Engineer: What surface does this nanobody cover on its target, the ethanolamine utilization protein EutQ from Pseudomonadota?

The target sequence is: MSARVIKAADVEMTHRGGPPGIARVGRAISPDLSPSMAAGFAEFDGCEVEWTVLYDEIVYVIEGEFRLGTKDGELTAQAGDVMWIPEGTSLVYRGTKARIFYTVHPGNWKDRLAE

The starting binder is: QVQLVEYGGGSVQAGGYLRLSCVASGSSDTPVLMGWYRQAPGKERELVASILIPGDTSYADSVKGRFTISRDNAKNTVYLQMNSLKPEDTAVYYCAAKYPSNVRKPYWGQGTQVTVSS

A model of the two together, with the target as the first chain:
């Protein structure tokens, strides 16, 4: 395993949510590279994407406004902010022209259904 | 109490096909992750396939291109279409699920036998 650069232009963004609005995700580091960490980019604009995370997640907001609906209210982050989302959080991803970098632990969380 | 019940196991010859289903009941929540494990005699239980609410899927390398997992959220049911079956696929197949209320607690079905003869 060698250190490498994943070029942003090589990260394919695919549909994740919407309509209404749109959400896209592009995985840069997947379980094939690292079982301990996964990472990528996501975009959210005018959409609502419901999820319960099976991992710990850190988000860095590259641009726009990223929002997270939780049982305790809505969290809002702007470009330059960091958001921590602990395992088991039931949430709604929202955004206004938001682009984020995300990383999660463990990276192979889809393979850990029995754990 | 959450219960998972598998259906569709049986015996087939190599090259054949089977379709398994797993019905989840006992909770008003939809599972966030469902999937299939299998265990052959004397071997460890291994993940075969998993599926998320948004429909993202994951497969073991040994079944890619032959098996397809799918989900009907309205029925809380997950399916495993198994094509081009090989004797090496012989195992007890178990359905598993995780729910939003506790993502560290997997629920398991009782298992269904799949036997592939040469």
């Amino acid at each position: 395993m060698s250190a490498r650069v994943i070029k942003a232009a090589d990260v394919e963004m695919t549909h994740r949510g919407g309509p209404p609005g749109i959400a896209r995700v592009g995985r840069a580091i997947s379980p094939d590279l690292s079982p301990s960490m996964a990472a990528g980019f996501a975009e959210f604009d005018g959409c609502e994407v419901e999820w319960t995370v099976l991992y710990d997640e850190i988000v860095y907001v590259i641009e726009g406004e990223f929002r997270l609906g939780t049982k305790d209210g809505e969290l809002t982050a702007q470009a330059g902010d960091v958001m921590w989302i602990p395992e088991g959080t039931s949430l709604v991803y929202r955004g206004t022209k938001a682009r984020i970098f995300y990383t999660v632990h463990p990276g192979n969380w889809k393979d850990r259904l029995a754990e | 109490q959450v219960q998972l019940v598998e259906y569709g196991g049986g015996s087939v010859q190599a090259g054949g096909y089977l379709r398994l289903s797993c019905v989840a009941s006992g909770s008003s929540d939809t599972p966030v992750l469902m999937g299939w494990y299998r265990q052959a005699p004397g071997k460890e239980r291994e993940l075969v396939a998993s599926i998320l609410i948004p429909g993202d899927t994951s497969y073991a390398d040994s079944v890619k291109g032959r098996f397809t997992i799918s989900r009907d959220n309205a029925k809380n049911t997950v399916y495993l279409q198994m094509n081009s079956l090989k004797p090496e696929d012989t195992a007890v197949y178990y359905c598993a699920a995780k729910y939003p209320s506790n993502v560290r607690k997997p629920y398991w079905g009782q298992g269904t036998q799949v036997t592939v003869s040469s």

Analyst: It covers a patch formed by target Trp51, Thr52, Leu54 and the stretch from Trp109 to Glu115, along with charged residues such as Arg16 and Glu87. Numbering is sequential along each chain, with no antibody scheme. All structures and outcomes here are computed predictions, not experimental measurements.

Engineer: Does replacing binder Ser101 with Ala reduce the hold on the target?

Analyst: No, the predicted hold is about the same. Neither side chain at this CDR3 position makes steady contact with the target, which probably explains why the hydroxyl is dispensable. The template, meaning the best design so far, remains the starting binder.

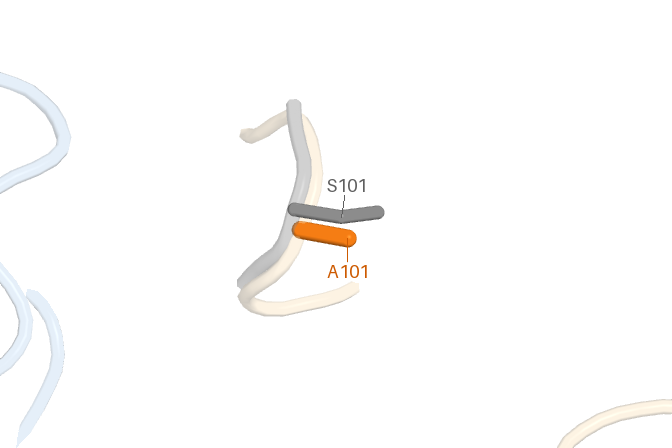
Ser101 to Ala is shown with the old side chain gray and the new one orange; target residues, blue in close-ups, are too distant to appear here. Each close-up shows one of several predicted models, with close polar atoms joined by dashes; the discussion ignores those that don't recur across predictions.

Engineer: Does the Asp56 to Tyr variant retain, exceed or fall short of the template's binding?

Analyst: It is predicted to fall short. Asp56, in CDR2, forms salt bridges with target Arg27 and Lys110, whereas the variant cannot be placed reliably. Losing a negative charge beside these basic residues is a plausible cause. Asp56 stays.

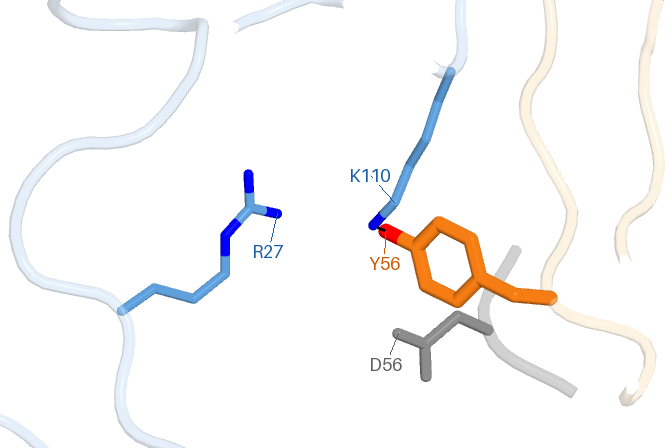
Asp56 to Tyr is shown with target Arg27 and Lys110.

Engineer: Is it correct to say that Ser58 to Gly outperforms the template?

Analyst: No, predicted performance is on par. Ser58, in CDR2, only grazes target Lys110 and Asp111, and glycine makes no lasting contact, so there seems little to lose in this template. The replacement is not carried forward.

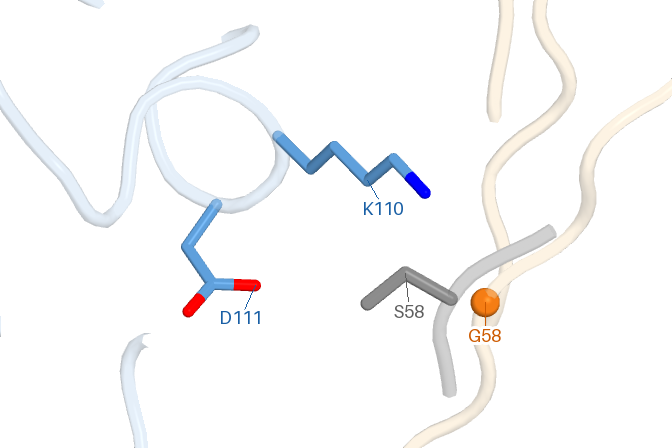
Ser58 to Gly is shown with target Lys110 and Asp111.

Engineer: Does Pro54 to Phe loosen the binder's hold?

Analyst: No, the predicted hold becomes firmer. Proline at this CDR2 position rests against target Arg16. Phenylalanine keeps that contact and also reaches target Val49 and Trp51, so its larger ring probably buries more nonpolar surface. This variant becomes the template.

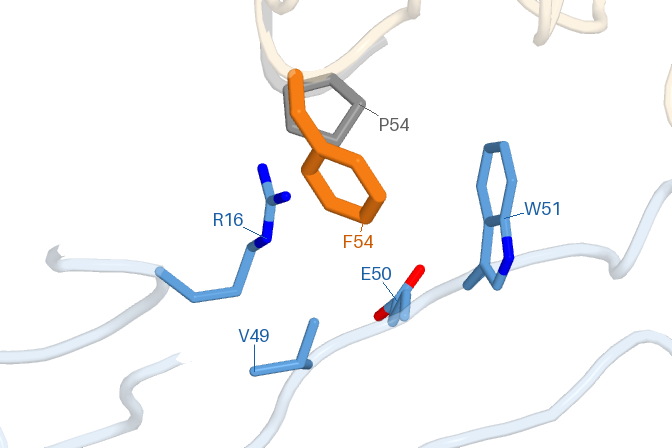
Pro54 to Phe is shown with target Arg16, Val49, Glu50 and Trp51.

Engineer: How does a variant combining Pro100 to Gln, Arg104 to His and Pro106 to Val compare with that template?

Analyst: Its predicted binding falls far short. In the template's CDR3, Pro100 lies against target Thr52, Arg104 forms a salt bridge with target Glu87, and Pro106 meets target Ala114. The variant has no dependable bound arrangement. Removing the prolines may loosen the loop, and mostly neutral histidine is a poor substitute for arginine's charge, but these effects cannot be separated. None is kept.

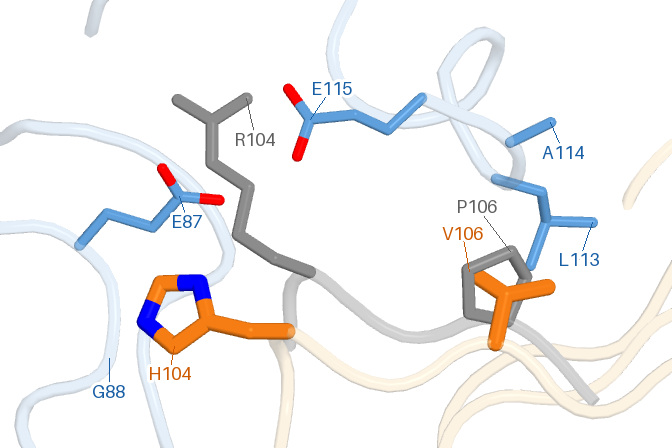
Pro106 to Val and Arg104 to His are shown with target Glu87, Gly88, Leu113, Ala114 and Glu115.

Engineer: Would it be accurate to say that Pro100 to Tyr alone outperforms the template?

Analyst: No, it is predicted to underperform by a wide margin. Proline sits against target Thr52, while the tyrosine variant's position on the target is uncertain. The site may need proline's compact shape or its restraint on the backbone. Pro100 stays.

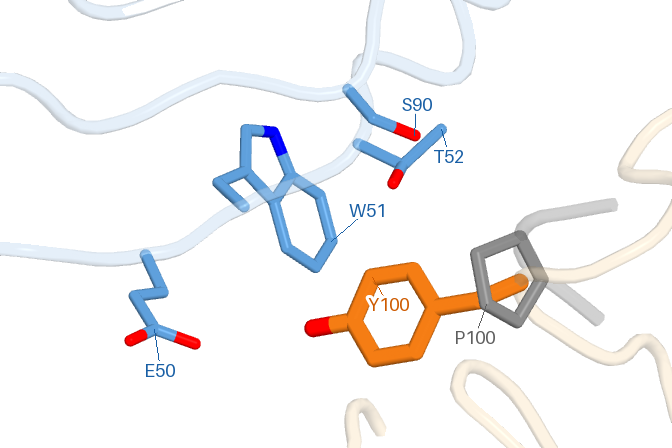
Pro100 to Tyr is shown with target Glu50, Trp51, Thr52 and Ser90.

Engineer: Do Ser50 to Thr, Asp56 to Gly and Ser58 to Ala, all in CDR2, together reduce the hold?

Analyst: Yes, the modelled hold is greatly reduced. Thr50 keeps serine's hydrogen bond to the backbone of target Lys110 and adds contact with target Leu113. However, Gly56 loses the salt bridge that aspartate makes in this template with target Arg16. Ala58 still touches target Lys110 but lacks the hydrogen bond that serine now makes to target Asp111.

Elsewhere, binder Val32 comes away from target Trp51 and Leu54, and binder Phe54 from target Val49. The lost polar links may help seat the loops, though no single replacement can be blamed. The template stands.

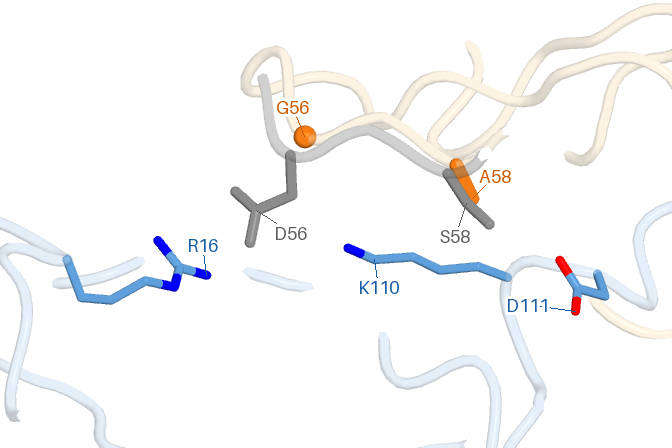
Asp56 to Gly and Ser58 to Ala are shown with target Arg16, Lys110 and Asp111.

Engineer: Does Ala96 to Thr match, exceed or fall short of the template?

Analyst: It falls short in predicted binding. Both residues, at the base of CDR3, touch target Leu113. Yet binder Leu47 loses contact with target Asp111, and the hydrogen bonds from binder Ser50 and Ser58 to target Lys110 and Asp111 disappear. The bulkier, branched threonine may nudge this target segment out of place. Ala96 stays.

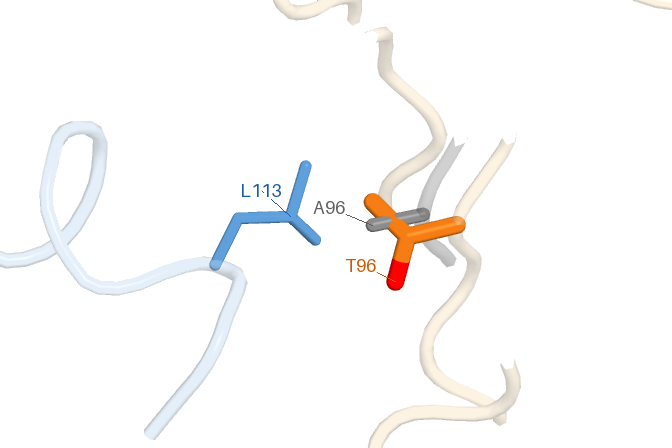
Ala96 to Thr is shown with target Leu113.

Engineer: Is it correct that Val103 to Phe binds better than the template?

Analyst: No, it is predicted to bind far worse. Val103, in CDR3, nestles against target Leu54, Glu87 and Gly88. With phenylalanine, no trustworthy placement emerges, perhaps because the ring is too large for that space. The replacement is dropped.

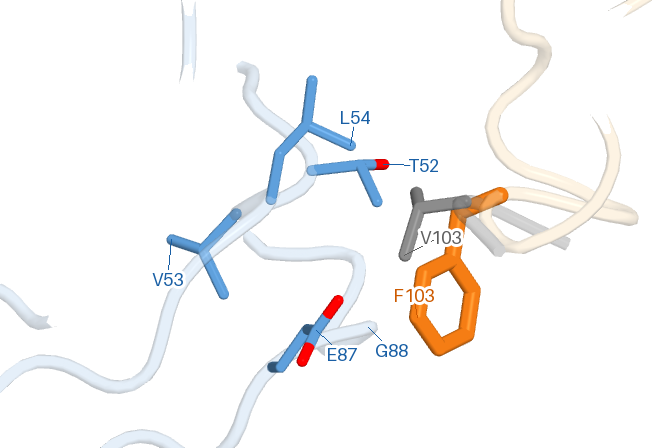
Val103 to Phe is shown with target Thr52, Val53, Leu54, Glu87 and Gly88.

Engineer: Does combining Leu52 to Trp, Asp56 to Tyr and Val103 to Ala weaken the hold?

Analyst: Yes, the expected hold is much weaker. In the template, binder Leu52 contacts target Trp109 and Lys110, Asp56 pairs with target Arg16, and Val103 lies beside target Leu54. The variant's contacts are too uncertain to describe. Tyr56 is already unfavorable alone in the starting binder; extra bulk at 52 and reduced packing at 103 may add to the cost. None is carried forward.

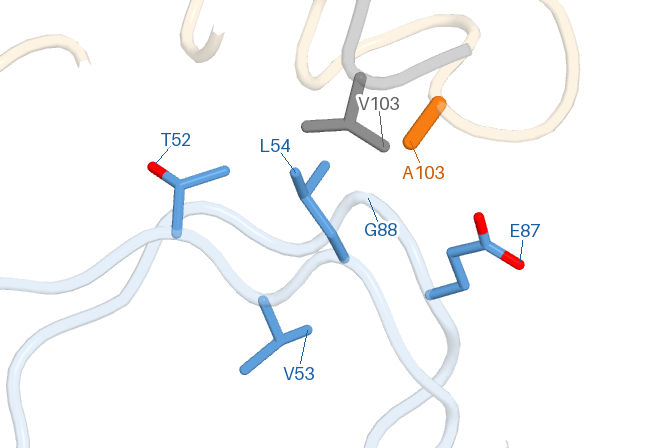
Val103 to Ala is shown with target Thr52, Val53, Leu54, Glu87 and Gly88.

Engineer: Where does Val103 to Arg stand against the template's binding?

Analyst: It is predicted to fall far short. Valine fits against target Leu54, Glu87 and Gly88, but the arginine variant finds no convincing fit. Although Glu87 offers an opposite charge, a long, charged side chain seems poorly suited to replace compact nonpolar packing. The template is unchanged.

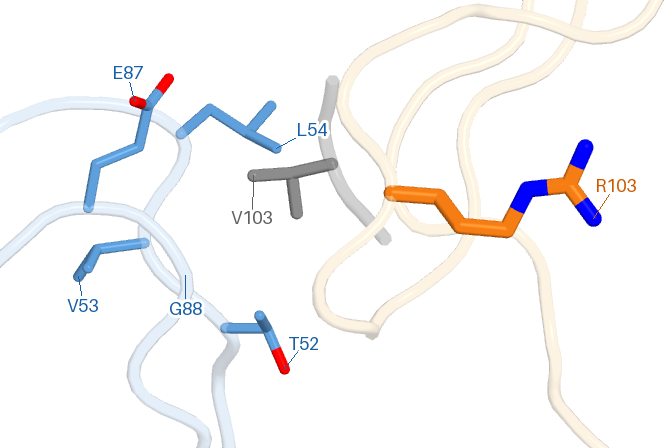
Val103 to Arg, laid onto the template's pose, is shown with target Thr52, Val53, Leu54, Glu87 and Gly88.

Engineer: Is it fair to say that Val32 to Pro, Leu52 to Gln and Val103 to Ile together outperform the template?

Analyst: Yes, they are predicted to outperform it by a large margin. Pro32, in CDR1, keeps valine's contacts with target Trp51 and Leu54. Gln52, in CDR2, stays against target Trp109 and trades Lys110 for Trp51. Ile103 keeps target Leu54, Glu87 and Gly88, while binder Leu33 gains contact with target Trp109.

Proline may steady CDR1, and isoleucine may fill its space more fully, but these modest contact changes neither explain the size of the gain nor single out one replacement. All three enter the template.

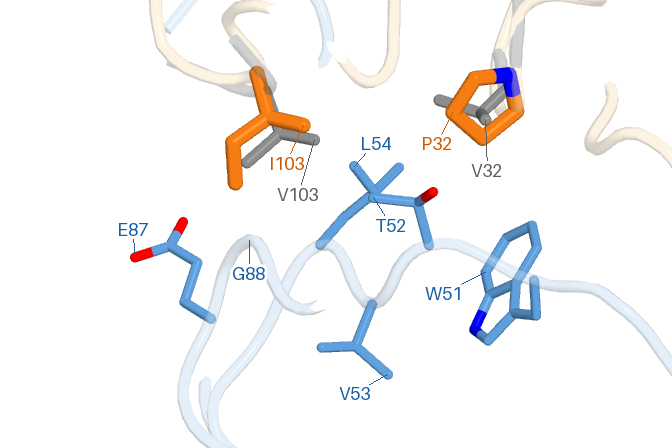
Val103 to Ile and Val32 to Pro are shown with target Trp51, Thr52, Val53, Leu54, Glu87 and Gly88.

Engineer: Is the hold reduced by combining Phe54 to Trp, Thr57 to Tyr and Ser58 to Tyr?

Analyst: Yes, the computed hold drops sharply. Trp54 touches target Arg16, Val49 and Trp51 as phenylalanine does, and binder position 57 only brushes target Lys110 either way. Tyr58 leans on target Asp111 but gives up serine's hydrogen bond to it and the contact with target Lys110. Those losses, or crowding of CDR2 by larger rings, could be responsible. The template stays as it is.

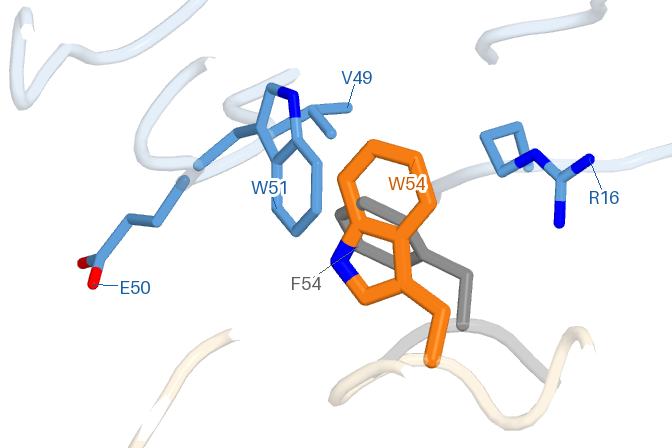
Phe54 to Trp is shown with target Arg16, Val49, Glu50 and Trp51.

Engineer: Does a variant with Gly35 to Arg, Ala96 to Val and Pro100 to Arg retain, exceed or fall short of the template's binding?

Analyst: It falls far short in the predictions. In the template, Gly35 of CDR1 lightly touches target Leu113, Ala96 sits against that leucine, and Pro100 meets target Thr52. How the variant would sit is unresolved. Crowding around Leu113 and loss of the proline would both fit earlier results, although neither is isolated here. All three are set aside.

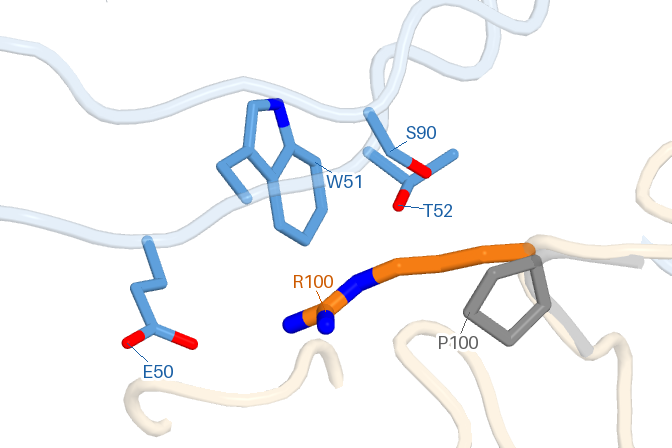
Pro100 to Arg, laid onto the template's pose, is shown with target Glu50, Trp51, Thr52 and Ser90.

Engineer: Is it correct to say that Pro106 to His outperforms the template?

Analyst: No, its predicted binding is far worse. Histidine keeps proline's contact with target Ala114 and adds a hydrogen bond to its backbone. Meanwhile, binder Lys98 gains contact with target Leu54 but loses its hydrogen bond to the backbone of target Arg112. This suggests a shift in CDR3 that costs more than the new bond provides. Pro106 stays.

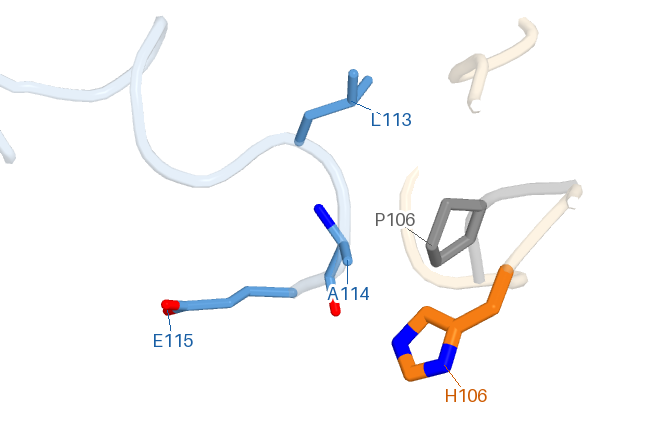
Pro106 to His is shown with target Leu113, Ala114 and Glu115.

Engineer: Does Ile53 to Gln reduce how well the binder holds on?

Analyst: No, the modelled hold becomes firmer. Both residues at this CDR2 position lie against target Trp51, but glutamine also forms a hydrogen bond to the backbone of target Glu50. Binder Gln52 gains contact with target Lys110, while binder Ile103 loses target Gly88. The benefit plausibly comes from adding a polar link to the strand while preserving the tryptophan contact. Gln53 joins the template.

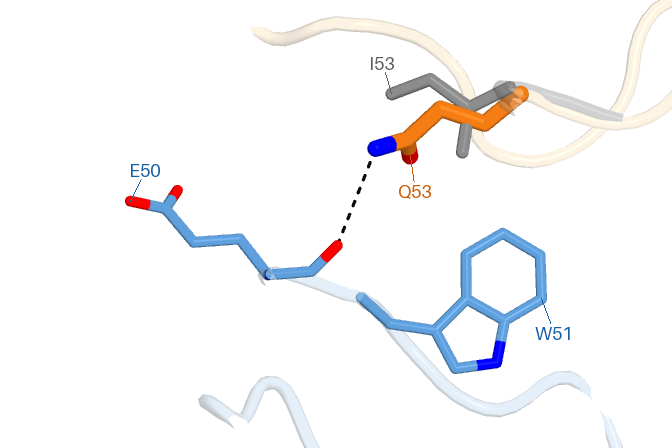
Ile53 to Gln is shown with target Glu50 and Trp51.

Engineer: Which design comes out best overall?

Analyst: The one carrying Val32 to Pro, Leu52 to Gln, Ile53 to Gln, Pro54 to Phe and Val103 to Ile. It is predicted to bind far better than the starting binder, and its interface is modelled with confidence.

Its sequence is: QVQLVEYGGGSVQAGGYLRLSCVASGSSDTPPLMGWYRQAPGKERELVASIQQFGDTSYADSVKGRFTISRDNAKNTVYLQMNSLKPEDTAVYYCAAKYPSNIRKPYWGQGTQVTVSS

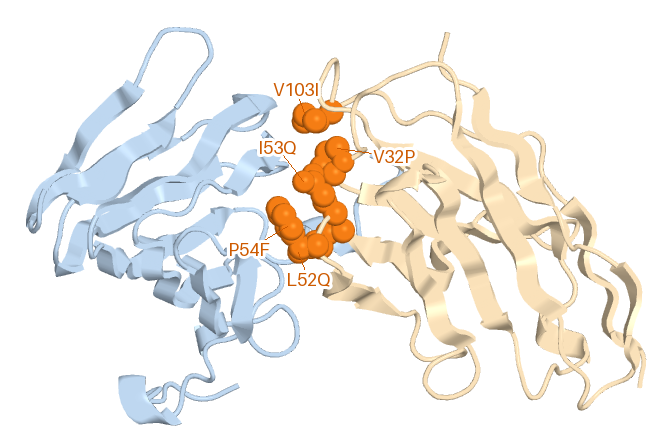
The whole final complex is shown with the target pale blue, the binder pale orange and the side chains that differ from the start as orange spheres.

Engineer: What does this target want from a binder?

Analyst: Around target Trp51, the predictions favor phenylalanine at binder position 54 for nonpolar packing and glutamine at 53 for a hydrogen bond to the target backbone. Binder Pro32, Gln52 and Ile103 are favored as a group, with 103 apparently suiting a medium, branched hydrophobic side chain.

Along the target's Trp109 to Glu115 stretch, the modelled interface rests on packing from binder Leu33 and framework Tyr37, Leu47 and Trp108, plus hydrogen bonds from binder Tyr37, Ser50, Ser58 and Lys98. The favored design also pairs acidic binder Asp56 with target Arg16, and basic binder Arg104 with target Glu87.

The predictions favor keeping binder position 96 small and retaining the prolines at 100 and 106. They argue against removing the charge at 56, putting an aromatic or long charged residue at 103, or loading CDR2 with several larger rings at once.